# Shaping an antibody interface against a HicA family toxin

The starting design is an antibody Fv modelled against a bacterial addiction module toxin of the HicA family.

Target sequence: MAKHPNKHIRQAIEYAEQNGWTFVKAGPRSHLFGRLYCPRRDPDGHIFGVQSTPRVPENHARDIRRAVDRCEHPTE

Starting design: VH: QVQLVQSGAEVKKPGASVKVSCKAFGYTFTDHYIHWVRQAPGQGLEWVGWINPKNGETNYAQKFQGRVTMTRDTSISTAYMELSRLRSDDTAVYYCARGFQNFAILVIWGQGTMVTVSS VL: DIQMTQSPSSVSASVGDRVTIACRASESIDVLLNWYQQRPGKAPQLLIYAASLLFSGVPSRFSGSGSGTDFTLTINSLQPEDFATYYCQQDDDDSATFGGGTKLEIK

The two are predicted to dock like this:
């Protein structure tokens, strides 16, 4: 399907999905490649905007992983 | 608890201005956009605009360009919407709502502020 | 610039019924559509985002589907508290355009 052209970002998206995040492709009006929605469905959850052409792709991929790691909280 | 608390009801005459406040509780105020949405009696929801509390950037619906000003005071976690040159069809409940970061998913709503414009 | 059209504008139904509300975007928004419930005299509340993701605390009898331009909110087995007005809203661009609303009334 429509995979991100950058290998590091593709792998970061896969990491997010393995950790319960949902990837949604951006619509035609958006400059983003897509959005990652965290598994929390409440006001404390997170959304990460995945850029189509980030200035430094490896940093962008690291930022995705960091966002996933910061949001990995079990619901008590 | 995450919540938005708005200022009280206002009665104004045509030609006046109104400024509604929206105080945020229970989250980092600068992390999420504040949207303003209005609803005339018996009518649907009408988006007015948003403000990014971090830097003060705004975006207004075309209908309100030139009459609305959105501001914020980060020291008291409060957003403001000011509407000028009021007319009777500005009578509505005005809501503030918290987005989800910079995305327009309106997860928390204020209780609404009734603004009545009458001669 | 994206316009949202809801149908029907109102519907009468009974407790226990299944109700379907439609929302149409003037251009594709993929799945970037949100649904809100507004009970009489209350502020709206988020029900569903990204077309189908149920927000925390929303009963499982609510479901959303669709992509592109055509979207559906379904309420299975209506309860008394579900008699309200429902709004769709796109978040594909910088503005948060709402549909005209669908009022769900008790028959």
């Amino acid at each position: 399907m429509a995979k991100h052209p950058n290998k590091h970002i593709r792998q970061a998206i896969e990491y997010a999905e393995q950790n319960g995040w949902t990837f949604v492709k951006a619509g035609p009006r958006s400059h983003l490649f897509g959005r990652l929605y965290c598994p929390r469905r409440d006001p404390d959850g997170h959304i990460f905007g995945v850029q189509s052409t980030p200035r430094v792709p490896e940093n962008h991929a690291r930022d995705i992983r960091r966002a996933v790691d910061r949001c990995e909280h079990p619901t008590e | 608890q995450v919540q938005l608390v708005q200022s009280g009801a206002e009665v104004k005459k045509p030609g006046a201005s109104v400024k509604v406040s929206c105080k945020a509780f229970g989250y980092t105020f600068t992390d999420h956009y504040i949207h303003w949405v209005r609803q005339a009696p018996g009518q649907g929801l009408e988006w007015v605009g948003w403000i990014n509390p971090k830097n003060g950037e705004t975006n207004y619906a075309q209908k309100f360009q030139g009459r609305v000003t959105m501001t914020r005071d980060t020291s008291i976690s409060t957003a403001y919407m000011e509407l000028s040159r009021l007319r009777s069809d500005d009578t509505a409940v005005y809501y503030c709502a918290r987005g989800f970061q910079n995305f327009a998913i309106l997860v928390i709503w204020g209780q609404g502020t009734m603004v009545t414009v009458s001669s | 610039d994206i316009q949202m059209t809801q149908s029907p504008s109102s519907v009468s139904a009974s407790v226990g019924d299944r109700v379907t509300i439609a929302c149409r975007a003037s251009e594709s928004i993929d799945v970037l559509l949100n649904w809100y419930q507004q009970r009489p005299g209350k502020a709206p509340q988020l029900l569903i985002y990204a077309a189908s993701l149920l927000f925390s605390g929303v009963p499982s009898r609510f479901s959303g589907s669709g992509s592109g331009t055509d979207f559906t909110l379904t309420i299975n087995s209506l309860q008394p508290e579900d008699f309200a007005t429902y709004y769709c809203q796109q978040d594909d661009d910088d503005s948060a355009t709402f549909g005209g609303g669908t009022k769900l009334e008790i028959k």

Residues are numbered sequentially along each chain, not by an antibody convention. All structures and outcomes here are computed predictions, plausible but untested by experiment.

The antibody sits across several target strands and their adjoining loops. Heavy-chain CDR-H3 covers target L32, R35, P43 and the stretch from G45 to I47. Light-chain CDR-L2 and the framework residue Y49 lie against target Y37 and the loop from R41 to P43. CDR-L1 and CDR-L3 reach target V24, G27, R29 and R35, with acidic side chains pairing with the arginines. Each design below is compared with its parent, the best design so far.

## 1. Light-chain Y49->H

Light-chain Y49->H makes predicted binding far weaker. In the parent, the tyrosine rests against target Y37 and R41; with histidine, the antibody cannot be placed reliably. A smaller, more polar ring probably offers too little surface to the target's aromatic ring and long arginine side chain.

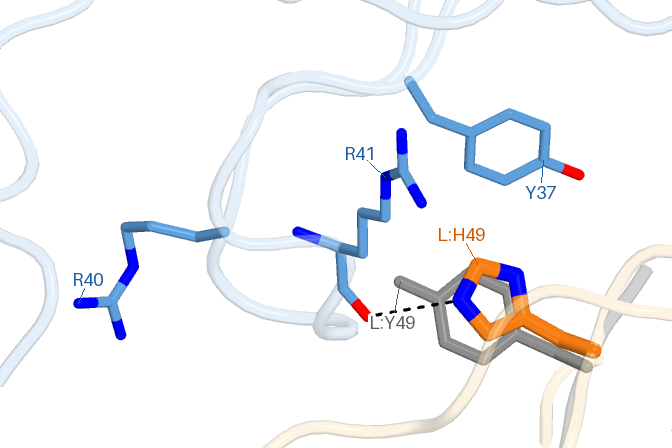
Light-chain Y49->H, with the old side chain in gray, the new one in orange and target Y37, R40 and R41 in blue. In every panel, a dashed line is a polar contact in that particular model; the text follows the consensus of the predictions, so the two can differ.

## 2. Heavy-chain R98->S

With heavy-chain R98->S, the modelled interface deteriorates. The arginine, at the base of CDR-H3, donates a hydrogen bond to the backbone of target P43, whereas serine makes no lasting contact. The edit removes both reach and positive charge, and either could matter.

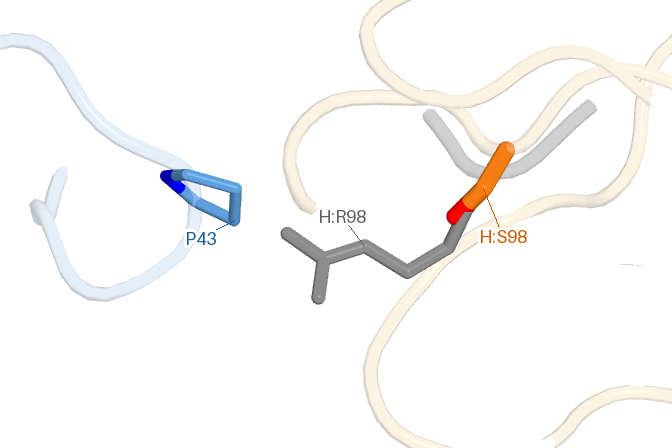
Heavy-chain R98->S beside target P43.

## 3. Light-chain F55->S

A large predicted loss follows light-chain F55->S. This CDR-L2 phenylalanine lies along target R41, D42 and P43, and the serine variant has no dependable pose. Even a charged loop exposes nonpolar carbon atoms, which a broad ring can presumably cover much better than a small polar group.

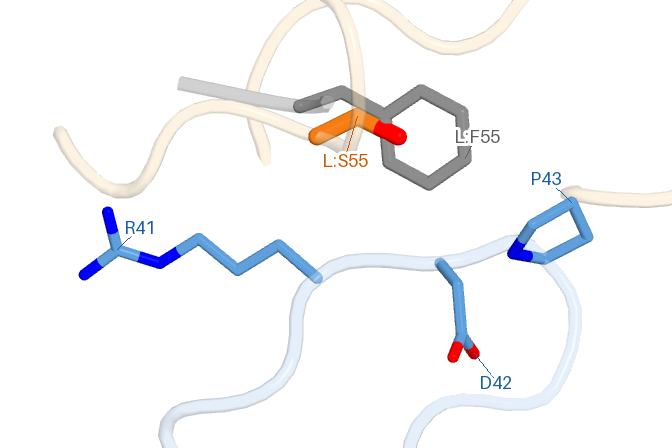
Light-chain F55->S with target R41, D42 and P43.

## 4. Heavy-chain F103->L

Heavy-chain F103->L gives much weaker predicted binding. The CDR-H3 ring nestles against target L32, R35 and I47, and with leucine the antibody's placement becomes uncertain. Since leucine is also hydrophobic, the site seems to need the size or flat face of phenylalanine.

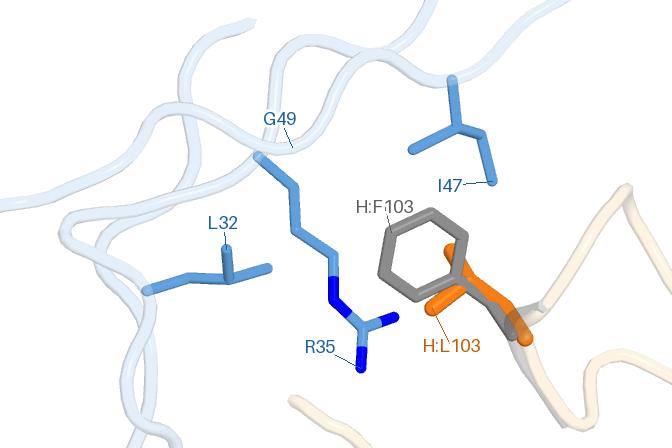
Heavy-chain F103->L, laid onto the parent's pose, with target L32, R35, I47 and G49.

## 5. Light-chain L32->Q

Light-chain L32->Q leaves predicted binding about the same, so the parent stays. In CDR-L1, glutamine keeps leucine's packing against target R35 and adds hydrogen bonds to R35 and Y37. Light-chain E27 and D92 gain contacts with target R29, while light-chain D30 loses its packing against target G27. New hydrogen bonds need not help: they may only repay the cost of taking polar groups out of water.

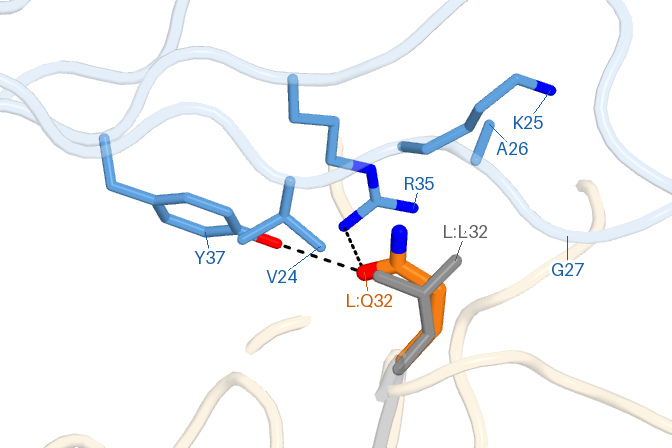
Light-chain L32->Q with target V24 to G27, R35 and Y37.

## 6. Light-chain S28->L

There is no clear predicted change with light-chain S28->L, and the edit is not kept. The CDR-L1 serine only grazes target P28, while leucine settles against it. This added nonpolar contact may be too exposed to count for much.

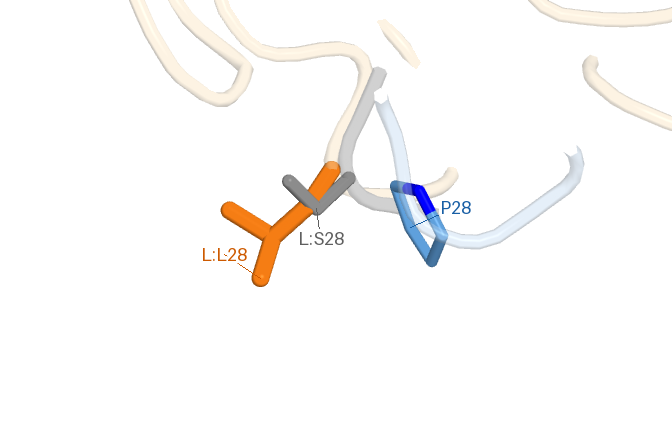
Light-chain S28->L next to target P28.

## 7. Light-chain D92->G

The modelled interface deteriorates sharply with light-chain D92->G. The CDR-L3 aspartate leans on target G27, and the glycine variant finds no convincing arrangement on the target. Glycine allows more backbone freedom, so it may unsettle the loop whose neighbouring D91 and D93 form salt bridges with target R35 and R29.

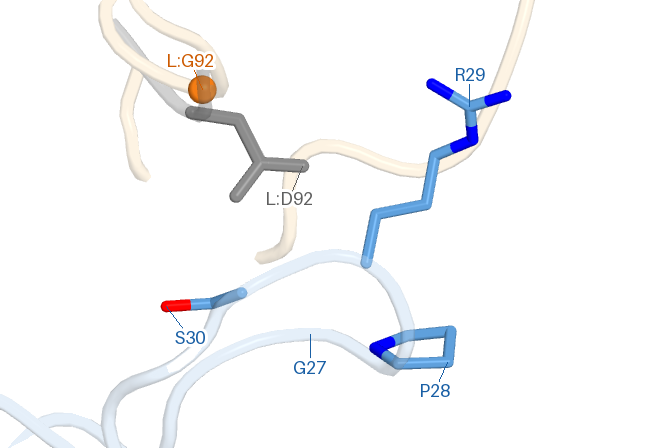
Light-chain D92->G beside target G27 to S30.

## 8. Heavy-chain I105->V

Heavy-chain I105->V brings a predicted gain, and this design becomes the parent. The CDR-H3 isoleucine brushes target R35, Y37 and I47; valine, one carbon smaller, brushes only I47. Heavy-chain F100 trades contact with target H46 for P43, and light-chain Y49 gains a hydrogen bond to the backbone of target R40. The benefit appears indirect, with less bulk perhaps letting nearby residues seat better.

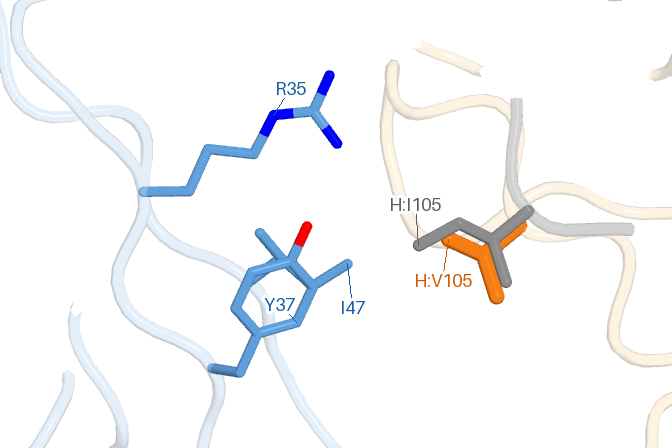
Heavy-chain I105->V with target R35, Y37 and I47.

## 9. Light-chain D92->Y

Predicted binding is essentially unchanged by light-chain D92->Y, which is not carried forward. Tyrosine gives up the packing against target G27 and only skims R29, S30 and R35. Light-chain D30 gains contact with target A26, while light-chain D93 loses packing against target R29. Read alongside design 7, this suggests that position 92 can do without its charge but benefits from having a side chain.

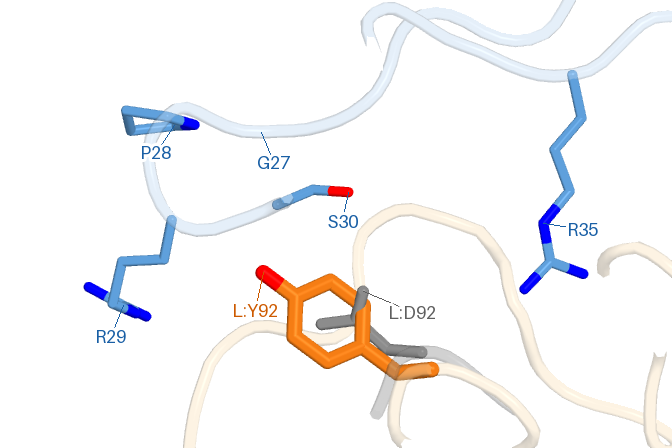
Light-chain D92->Y with target G27 to S30 and R35.

## 10. Light-chain L53->E

Light-chain L53->E causes a large predicted loss. The CDR-L2 leucine sits against target Y37 and R41, and no trustworthy pose emerges with glutamate. A nearby arginine does not guarantee a useful salt bridge: the carboxylate probably lands where nonpolar packing is needed.

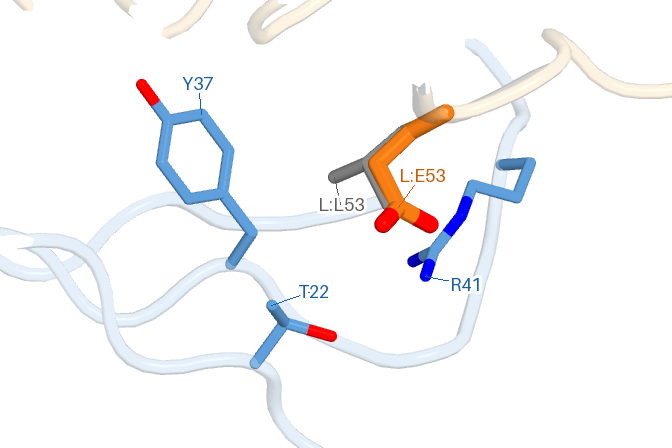
Light-chain L53->E, laid onto the parent's pose, with target T22, Y37 and R41.

## 11. Light-chain L32->Q

On the current parent, light-chain L32->Q again makes little difference to predicted binding, and leucine stays. Glutamine still lies against target R35 and adds hydrogen bonds to R35 and Y37, while heavy-chain F100 loses contact with target P43. The position appears to accept either polar or nonpolar chemistry at this size.

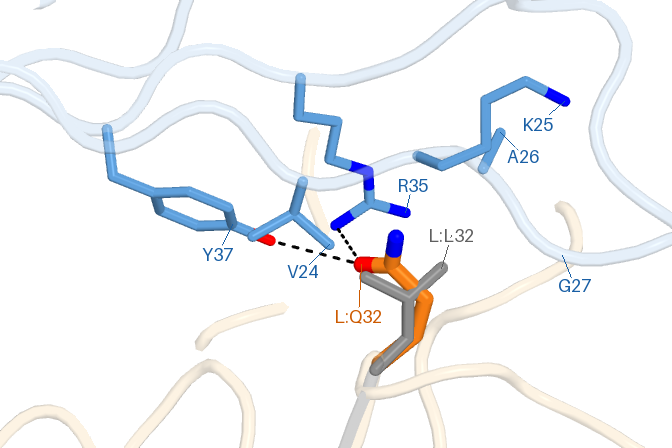
Light-chain L32->Q near target R35, Y37 and V24 to G27.

## 12. Heavy-chain F100->L

With heavy-chain F100->L, predicted binding is stronger, and the edit is carried forward. Leucine keeps the ring's contacts with target P43 and I47 but lets go of G45. Heavy-chain Q101 now meets target H46, heavy-chain V107 meets target P43, and light-chain L32 meets target V24. A smaller hydrophobic residue here may let the surfaces fit more closely. Compare design 4, where the same exchange elsewhere in CDR-H3 has the opposite effect.

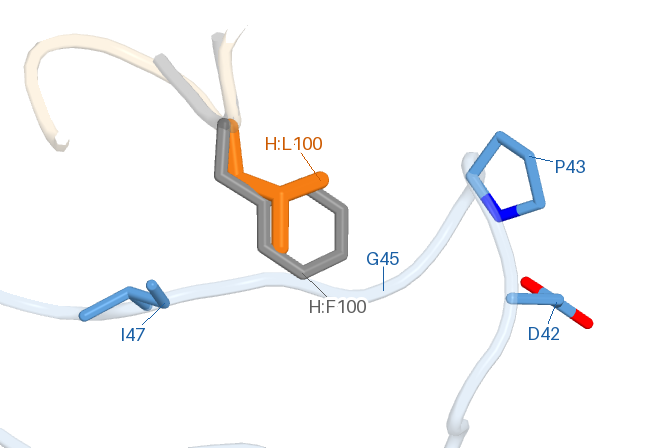
Heavy-chain F100->L with target D42, P43, G45 and I47.

## 13. Light-chain L53->Q

Light-chain L53->Q weakens predicted binding. Glutamine holds no stable contact where leucine covers target Y37 and R41. Heavy-chain F103 picks up target G49, but heavy-chain L100 loses target P43. Both polar replacements at light-chain 53 point to a need for hydrophobic surface, with the neutral amide apparently less disruptive than a charge.

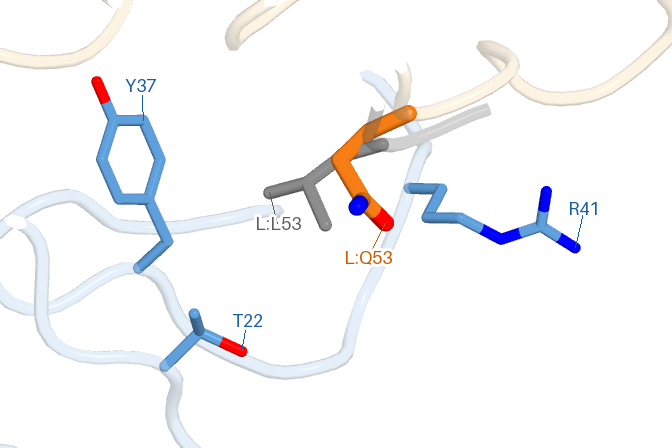
Light-chain L53->Q with target T22, Y37 and R41.

## 14. Heavy-chain R98->N

The result of heavy-chain R98->N is a predicted loss. Asparagine replaces arginine's hydrogen bond to the target P43 backbone with no persistent contact, and heavy-chain L100 also slips off that proline. Like serine, asparagine can donate a hydrogen bond but is short and uncharged, which may explain their shared outcome.

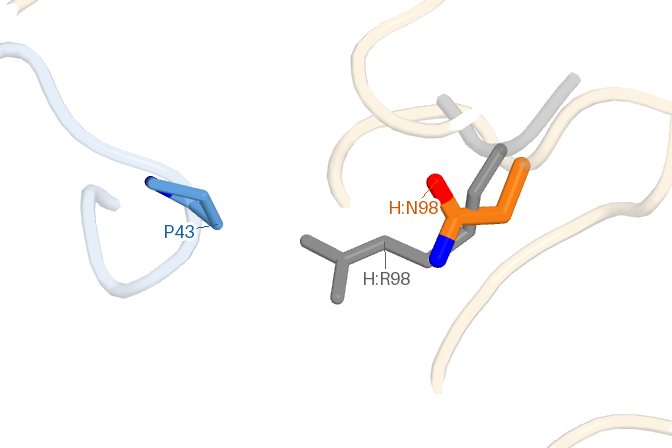
Heavy-chain R98->N beside target P43.

## 15. Light-chain V31->G

The modelled interface improves with light-chain V31->G, giving a new parent. Valine presses against target V24, whereas glycine has only glancing contact with V24 and K25. Its CDR-L1 neighbours gain packing, D30 against target A26 and G27, and L32 against target A26. Meanwhile, light-chain I2 and D92 lose packing against target R29 and G27, respectively. Removing the branched side chain plausibly lets CDR-L1 lie closer to the target.

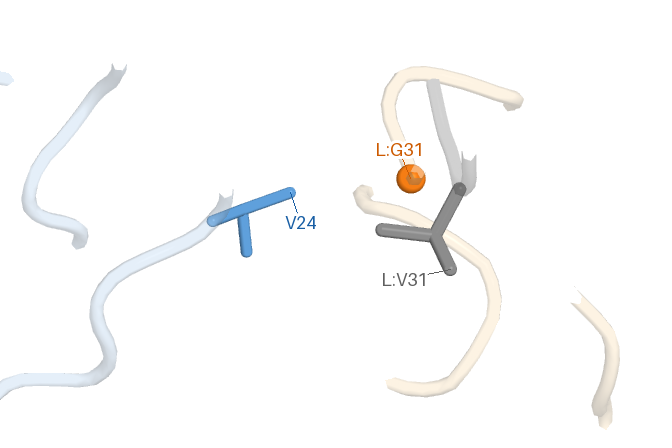
Light-chain V31->G next to target V24.

## 16. Light-chain Y49->W

Predicted binding is weaker with light-chain Y49->W. Tryptophan still covers target Y37 and R41 but lacks tyrosine's hydrogen bond to the R40 backbone. Heavy-chain L100 also shifts from target P43 to G45 and H46. Together with the histidine variant, this suggests that aromatic character alone is insufficient, and that tyrosine's size and hydroxyl suit the site.

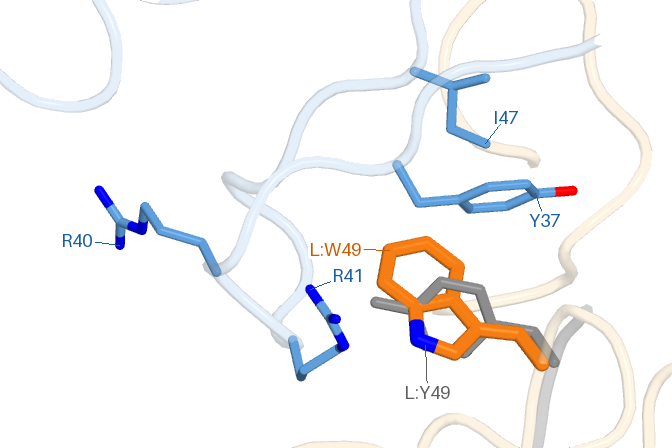
Light-chain Y49->W with target Y37, R40, R41 and I47.

## 17. Light-chain D30->G

Light-chain D30->G strengthens predicted binding and joins the parent. Aspartate lies along target K25, A26 and G27, which glycine hardly reaches. However, neighbouring light-chain G31 gains a backbone-to-backbone hydrogen bond with target K25. Consecutive glycines may let CDR-L1 take a shape that pairs with the end of the target strand.

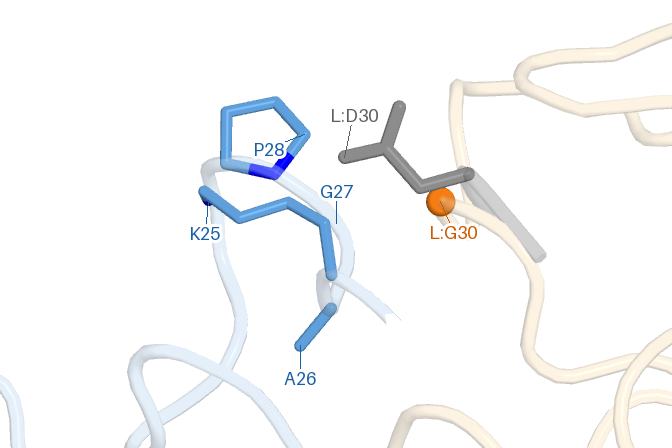
Light-chain D30->G beside target K25 to P28.

## 18. Heavy-chain R98->K

Heavy-chain R98->K leaves predicted binding roughly level, so arginine is retained. Lysine loses the hydrogen bond to target P43 and makes only faint contact there. Because serine and asparagine bring predicted losses and lysine does not, length or positive charge probably matters more than that particular bond.

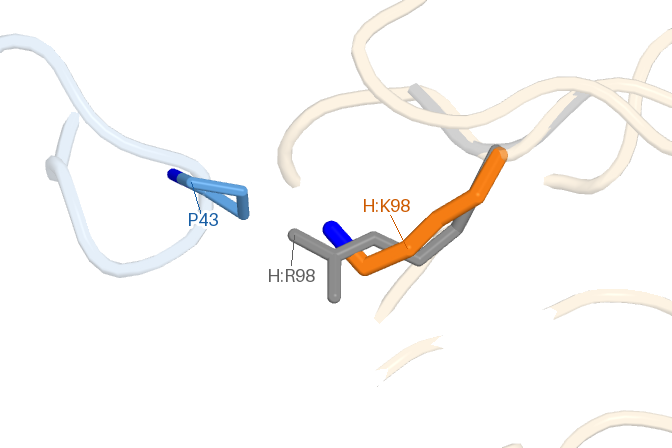
Heavy-chain R98->K beside target P43.

## What this target wants from a binder

Design 17 is the best overall, with far stronger predicted binding than the start and a confidently modelled interface. It carries heavy-chain F100->L/I105->V and light-chain D30->G/V31->G.

Final design: VH: QVQLVQSGAEVKKPGASVKVSCKAFGYTFTDHYIHWVRQAPGQGLEWVGWINPKNGETNYAQKFQGRVTMTRDTSISTAYMELSRLRSDDTAVYYCARGLQNFAVLVIWGQGTMVTVSS VL: DIQMTQSPSSVSASVGDRVTIACRASESIGGLLNWYQQRPGKAPQLLIYAASLLFSGVPSRFSGSGSGTDFTLTINSLQPEDFATYYCQQDDDDSATFGGGTKLEIK

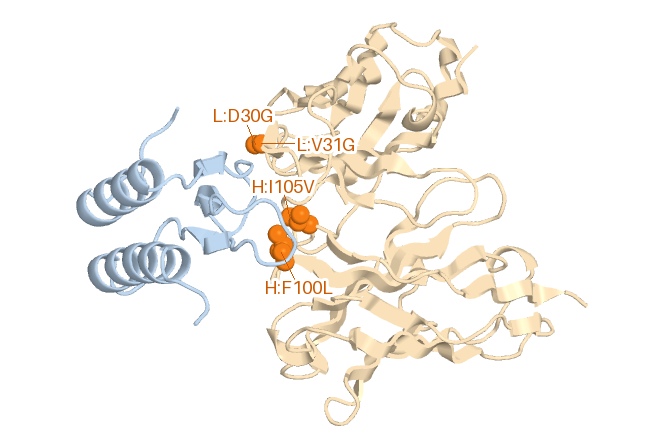
The final complex, with the target in pale blue, the binder in pale orange and side chains that differ from the start as orange spheres.

The predictions favor aromatic and hydrophobic cover over target Y37 and the loop from R40 to P43. On the light chain, that means tyrosine at 49, leucine at 53 and phenylalanine at 55. On the heavy chain, they favor phenylalanine at 103, against target L32, R35 and I47, and a long, positive side chain at 98, near target P43.

Around these anchors, they favor less bulk: leucine at heavy-chain 100, valine at heavy-chain 105, and glycines at light-chain 30 and 31, where the backbone meets target K25. The final model also retains salt bridges from light-chain E27 and D91 to target R29 and R35, and hydrogen bonds from heavy-chain Q101 and light-chain S56 to the target backbone, though no edit tests these positions.

Extra contacts at light-chain 28 or 32 bring no clear predicted gain. The predictions argue against polar replacements at light-chain 53 and 55, histidine or tryptophan at light-chain 49, glycine at light-chain 92, leucine at heavy-chain 103, and short, neutral side chains at heavy-chain 98.